Designing a minibinder against a putative viral endodeoxyribonuclease

The target is a putative crossover junction endodeoxyribonuclease from Prokaryotic dsDNA virus sp., or possibly one domain of it. The binding site spans a helix face and neighboring strands and loops.

Target sequence: MSKVLRIDCPVVVLIPRKTKEPKKFRVNLNYTNNAHYLEYNKAKKLFKDMVEQILKDTGQDHIKFTKPVDVTAKLYKQSRRRSDKHNFIAANTKFLYDALTELGVLIDDNDDYVKMEVLHETEVDKDNPRVSYVFTERDEV

Starting minibinder, 71 residues: MSILAELQELIREIYKLPLDPNWKRKLAAIAERAKKLKDPKERRRLLRIAREIRNQFSFAKENAKFARENQ

Structure prediction before any mutation:
Amino acid sequence: MSKVLRIDCPVVVLIPRKTKEPKKFRVNLNYTNNAHYLEYNKAKKLFKDMVEQILKDTGQDHIKFTKPVDVTAKLYKQSRRRSDKHNFIAANTKFLYDALTELGVLIDDNDDYVKMEVLHETEVDKDNPRVSYVFTERDEV
Amino acid sequence: MSILAELQELIREIYKLPLDPNWKRKLAAIAERAKKLKDPKERRRLLRIAREIRNQFSFAKENAKFARENQ
Repeated sequence: MSKVLRIDCPVVVLIPRKTKEPKKFRVNLNYTNNAHYLEYNKAKKLFKDMVEQILKDTGQDHIKFTKPVDVTAKLYKQSRRRSDKHNFIAANTKFLYDALTELGVLIDDNDDYVKMEVLHETEVDKDNPRVSYVFTERDEV
Repeated sequence: MSILAELQELIREIYKLPLDPNWKRKLAAIAERAKKLKDPKERRRLLRIAREIRNQFSFAKENAKFARENQ
């Protein structure tokens, strides 16, 4: 039987600050390309913490892929404003693959373990912007 | 509803979420500060922060349906 992981990922991560309000870190290439390296690494760790919590809350924290996977991704935008979906999905997917690899869900995120990647048409969900992923383990023996 | 009343109600809602203890302490500090600082501008800023925290920590709950529907 093929293993399937389904996860919705946030597009913003709050970075807590000691004496100031939390800072919004936007997970898209325009923002991440201009972020200070230390801020970038902190955001990745916090994103991983969110992914781990999401997996626990959805009963998926025991899924471990031992075979290559196929991945689909669908961006739900906050507004109908025209935007390059690749900027959002690429940054989010990099954060997610790094998190899943560090959590042991993926063996690795190279061409040997992540095969097909499909980007769906974007949709608008003003109240719940996110990227929805489906990971399907290949069932070849 | 007053800004303070909205903030207090929102914080009660957030406490029902699976929060890290450090974030619970930060929310308690926000609530205490809002009571002491009666400036409406400051209270609205604190309310915005509490809404952002709510959004981050409600994310898993609000999106759990996707994971279950695809089994």

The target offers nonpolar surfaces at L14, P16 and P22 and around C9, P10, M50 and I54, with polar groups such as E21, K24 and N128 nearby. The binder meets them with its second, third and fourth helices. All structures and binding effects described here are computed, not measured. Each trial modifies the running best, initially the starting design.

1. What does P18H/F59A do, given that the binder's loop residue P18 grazes target D57, while F59 in helix 4 rests against target D8, C9, P10, I54 and R130? Predicted binding is weaker, and the binder cannot be placed reliably. Losing the large phenyl ring is a plausible cause, though the two substitutions are not tested separately.

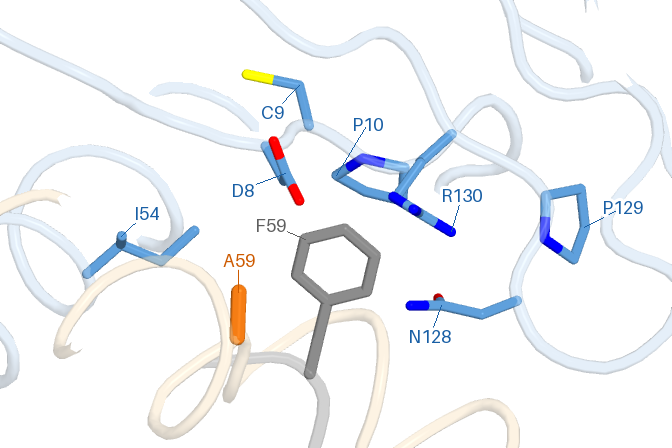
F59A near target D8, C9, P10, I54 and R130, with the old side chain gray, the new one orange and target residues blue. Each close-up shows one of several predicted models, with close polar atoms joined by dashes; the text goes by what most predictions agree on, which may be fewer bonds.

2. How does F59Y/Q71N fare, adding a hydroxyl to that same ring and shortening the binder's last residue, which just reaches target R6? The pair is predicted to be harmful, and no dependable pose emerges. A hydroxyl may sit poorly among the nonpolar groups around F59, but Q71N could also contribute.

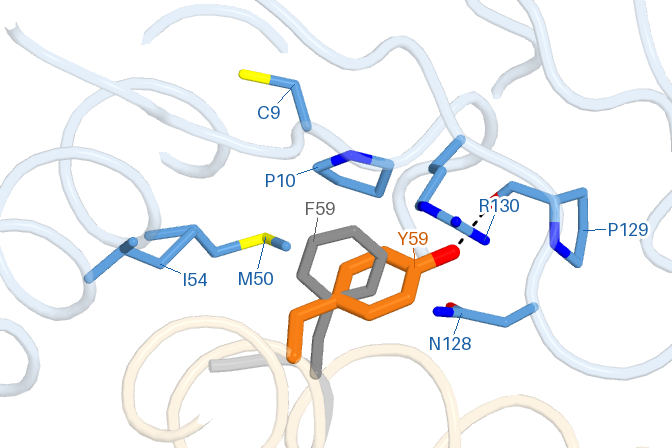
F59Y beside target C9, P10, M50 and I54.

3. Binder Q56, in helix 3, hydrogen-bonds to the backbone of target L14 and lies against L14 and M50, so what follows from Q56D? Predicted binding is weaker, with the binder's placement left uncertain. Aspartate is shorter and cannot donate a hydrogen bond as an amide does, so it probably loses the backbone link while bringing a charge near nonpolar side chains.

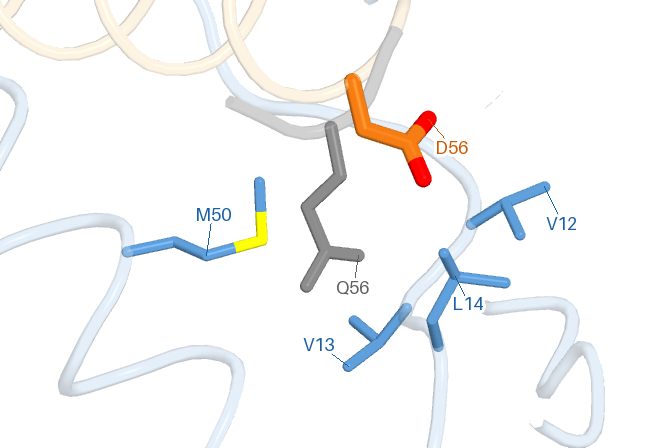
Q56D, overlaid on the earlier pose, with target V12, V13, L14 and M50.

4. What is the effect of N63H in helix 4, where the asparagine touches target D8 and hydrogen-bonds to target N128? The substitution is predicted to be harmless but brings no clear gain, so it is not kept. H63 hydrogen-bonds to D8 and contacts both D8 and R130 on the target, apparently trading one polar interaction for another of similar value.

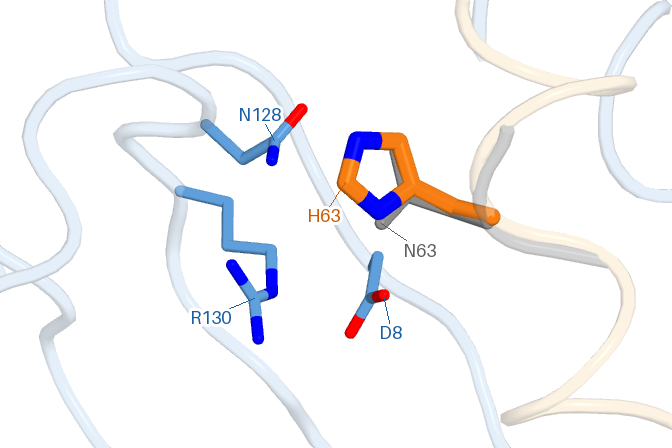
N63H among target D8, N128 and R130.

5. What happens when N63Y puts tyrosine in place of the same asparagine, next to target D8 and N128? Predicted binding is weaker, and there is no trustworthy pose from which to read contacts. Since histidine is tolerated, the larger tyrosine may exceed the room available.

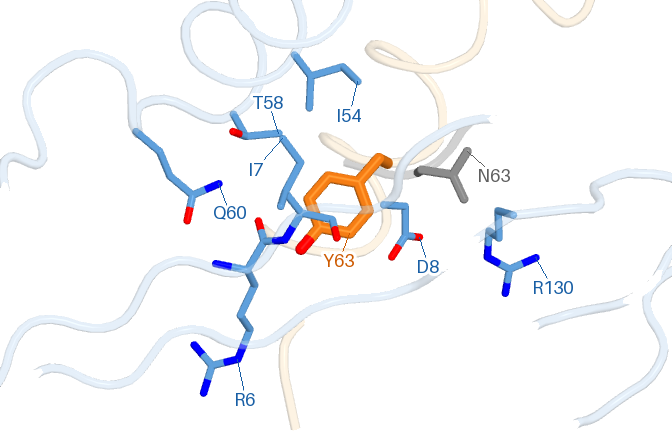
N63Y with target R6, D8, I54, T58 and R130.

6. How does the binder respond to Q56V/F66R, which replaces both the glutamine bonded to target L14 and a helix 4 phenylalanine lying on target R6, I7, D8 and S132? Together they are predicted to be harmful, leaving the pose unresolved. Valine cannot make the glutamine's side-chain hydrogen bond, a loss consistent with trial 3, but the share of each substitution is unknown.

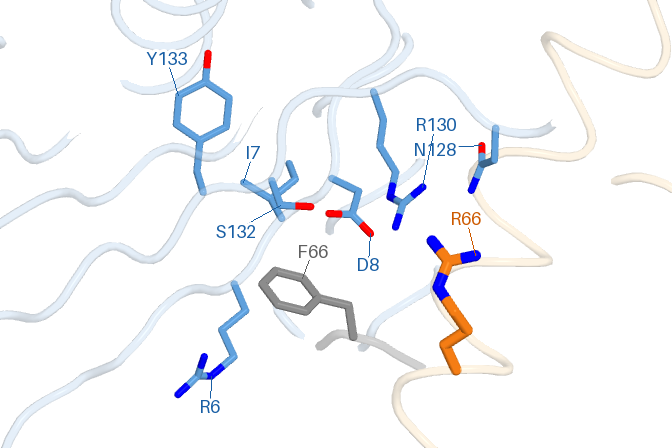
F66R, overlaid on the earlier pose, near target R6, I7, D8 and S132.

7. What comes of N63G, which removes the binder side chain that meets target D8 and N128? Predicted binding is weaker, and no placement is convincing. Glycine offers no side-chain contact and tends to destabilize helices. Taken with trials 4 and 5, this suggests that position 63 suits a medium-sized polar residue.

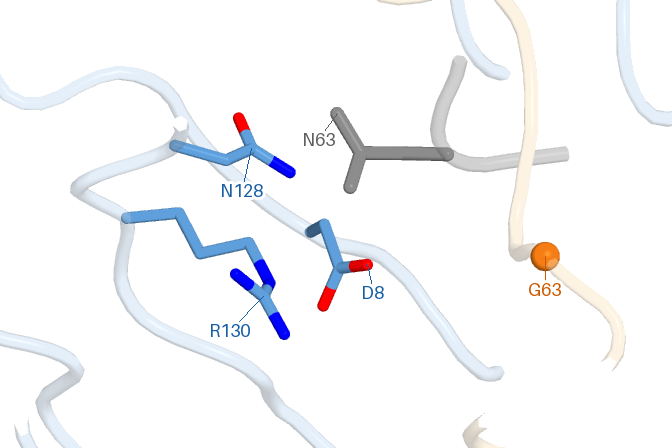
N63G, overlaid on the earlier pose, with target D8, N128 and R130.

8. Binder K26, in helix 2, only brushes target R17, so what does K26V change? Predicted binding is much stronger, and this design becomes the running best. V26 settles against target P16 and P22. A compact nonpolar side chain probably suits these proline rings better than a lysine that carries its charge near an arginine. Elsewhere, binder N22 gains contact with target P16 and binder K61 with target D57, while binder E42 approaches the like-charged target E21. Binder F59, A60 and N63 lose their packing against target R130, D57 and D8, respectively.

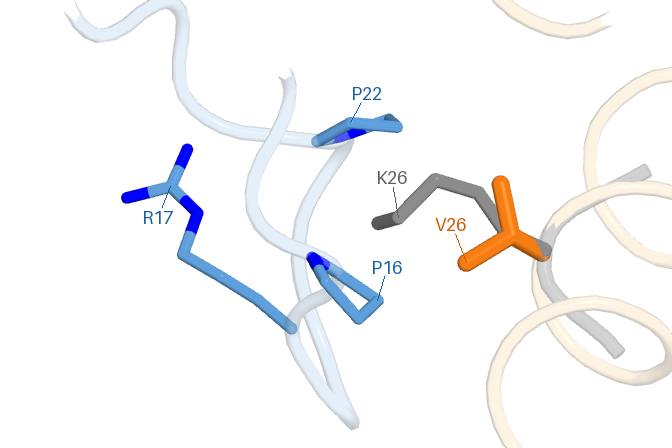
K26V with target P16, R17 and P22, the old binder overlaid on the new pose.

9. With V26 in place, what does N55Y do at a helix 3 position that has no lasting contact with the target? It is predicted to be very harmful. Y55 touches target P10 and P129 and hydrogen-bonds to the backbones of V11 and P129, but the binder adopts a different pose. These new contacts seem to come at the expense of a better overall fit.

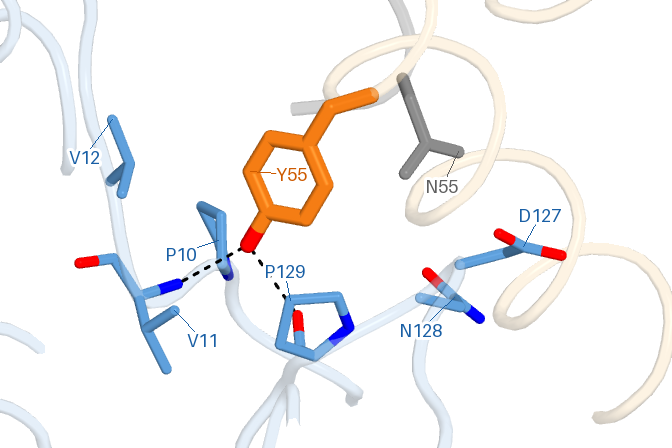
N55Y near target P10, V11 and P129, the old binder overlaid on the new pose.

10. How does W23F fare in helix 2, where the tryptophan covers target L14, P16 and P22? Predicted binding is weaker. F23 reaches the same residues, but its smaller ring may cover them less fully. Binder K61 also loses target D57, while binder A60 and N63 pick up target Q53 and D8, respectively.

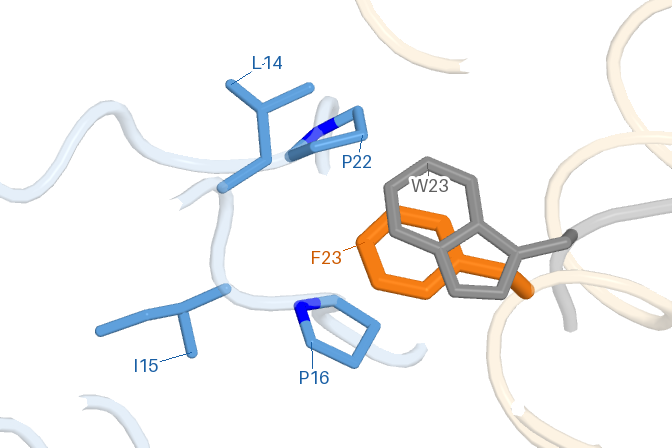
W23F against target L14, I15, P16 and P22.

11. What results from R25M/N70V, when R25 in helix 2 skims target K18 and N70 in helix 4 has no persistent target contact in the running best? The combination is predicted to be harmful. The binder sits differently, with V70 against target R6 and M25 making no regular contact. These contacts do not explain the loss or show which substitution causes it.

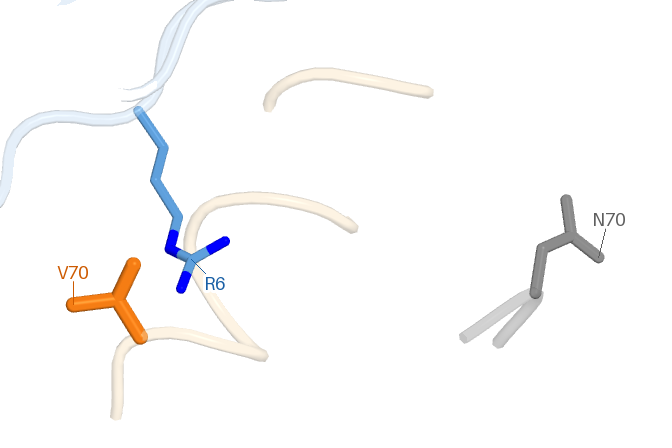
N70V beside target R6, the old binder overlaid on the new pose.

12. What results from Q8E/F66R, when Q8 in helix 1 has no persistent target contact and F66 now only grazes target N128? Predicted binding is stronger, and both substitutions join K26V in the running best. R66 lies against target D127 and N128, hydrogen-bonding to N128 and to the backbone of D127, while binder E8 stays off the interface. The arginine is the likelier contributor, although Q8E is never tested alone. In trial 6, F66R came with the loss of Q56 and replaced a more engaged phenylalanine, which may explain the different result.

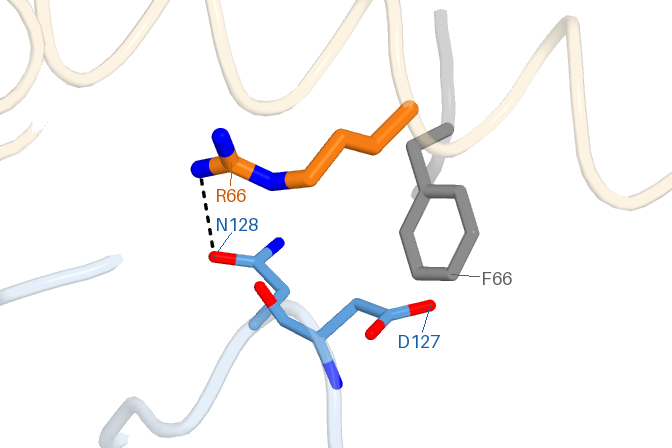
F66R with target D127 and N128, the old binder overlaid on the new pose.

13. Binder E52, in helix 3, forms a salt bridge with target K24, so what happens when E52D keeps the charge on a shorter side chain? Predicted binding is much weaker. D52 retains the salt bridge and touches target L14, but the pose shifts. Binder N22 and W23 lose target P16, W23 also loses L14, and binder E8 meets target P16 and R17. Maintaining the bridge with less reach may pull helix 2 off its nonpolar patch.

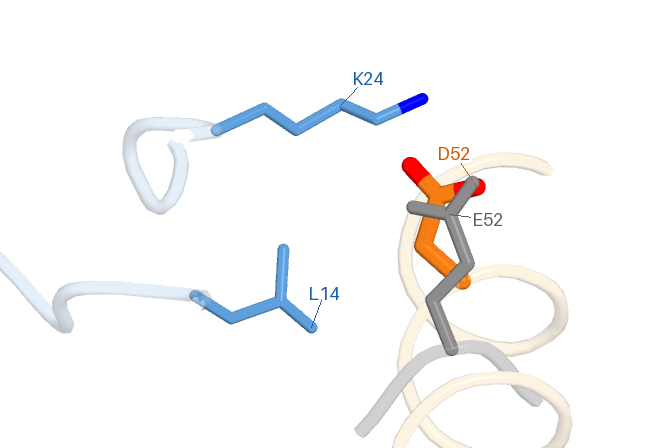
E52D next to target L14 and K24.

14. What is the effect of R66Y, which exchanges the arginine bonded to target D127 and N128 for a polar aromatic residue? The substitution is predicted to be very harmful. Y66 lies on target R6, I7 and D8 and hydrogen-bonds to D8 and S132. The pose shifts, binder E62 and N63 bond to target N128 and the D8 backbone, respectively, and binder K61 leaves target D57. Since E8 is unchanged, this supports a role for the arginine itself, probably through its hold on the target loop.

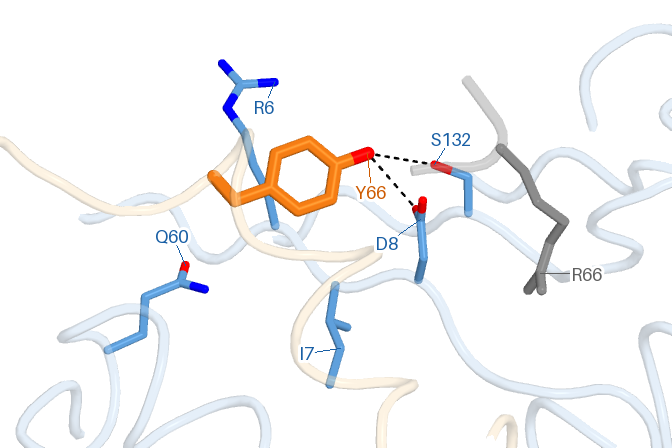
R66Y near target R6, I7, D8 and S132, the old binder overlaid on the new pose.

15. How does F59W fare, enlarging the binder ring that now sits among target D8, C9, P10, M50 and I54? Predicted binding is far weaker. In a different pose, W59 contacts target P10, M50, I54 and R130, and its backbone hydrogen-bonds to N128, but it no longer meets D8 or C9. The indole is probably too bulky to sit where the phenyl ring does.

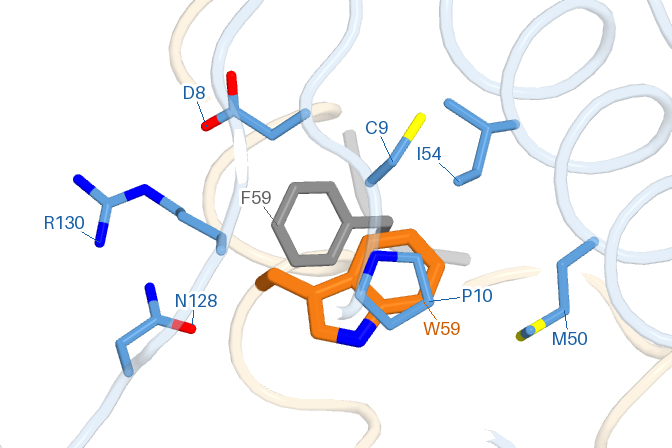
F59W among target D8, C9, P10, M50 and I54, the old binder overlaid on the new pose.

16. What does E52D/F59L do, shortening the acid paired with target K24 and putting leucine in place of that same phenyl ring? The pair is predicted to be very harmful. D52 keeps the salt bridge, and L59 touches target C9, P10 and I54 but misses D8 and M50. Binder I53 gains target L14, and binder R66 swaps its hydrogen bond to target N128 for a salt bridge with D8. Binder V26 and K61 lose target P16 and D57, respectively. Leucine may underfill the site, but E52D alone is already very costly, so the effect of F59L is uncertain.

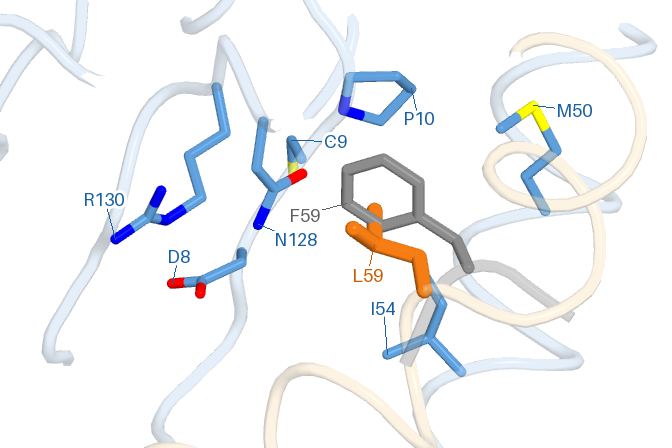
F59L among target D8, C9, P10, M50 and I54.

The best design overall comes from trial 12 and carries Q8E/K26V/F66R. Its predicted binding is much stronger than that of the starting design, and its interface is modelled with confidence.

Final sequence: MSILAELEELIREIYKLPLDPNWKRVLAAIAERAKKLKDPKERRRLLRIAREIRNQFSFAKENAKRARENQ

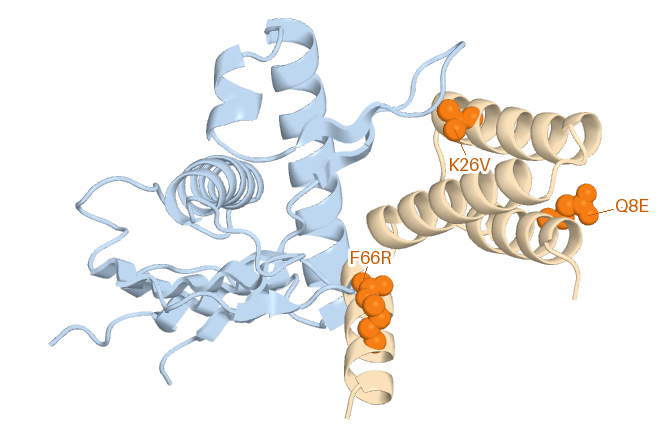
The whole final complex, with the target pale blue, the binder pale orange and the side chains changed by Q8E/K26V/F66R as orange spheres.

The predictions favor a binder that covers two nonpolar patches with closely fitted side chains. At target L14, P16 and P22, that means tryptophan at binder position 23 and a compact hydrophobic residue at 26, where valine gives the largest predicted gain. Around target C9, P10, M50 and I54, it means phenylalanine at 59, although tryptophan is the only alternative tested alone.

The favored polar contacts appear to depend on reach as well as chemistry. Binder E52 pairs with target K24, the amide of Q56 bonds to the target L14 backbone, and R66 holds target D127 and N128. Binder position 63 accepts a medium-sized polar residue, either asparagine or histidine. Binder R45 and I49 meet target E21, and binder K61 meets target D57, but these positions are untested.

The predictions argue against shortening the binder's side chains at 52 or 56, shrinking the ring at 23, enlarging the one at 59, or placing glycine at 63 or tyrosine at 55, 63 or 66. They also favor judging any new contact by what happens to the rest of the interface, since added hydrogen bonds can accompany a displaced binder and much weaker predicted binding.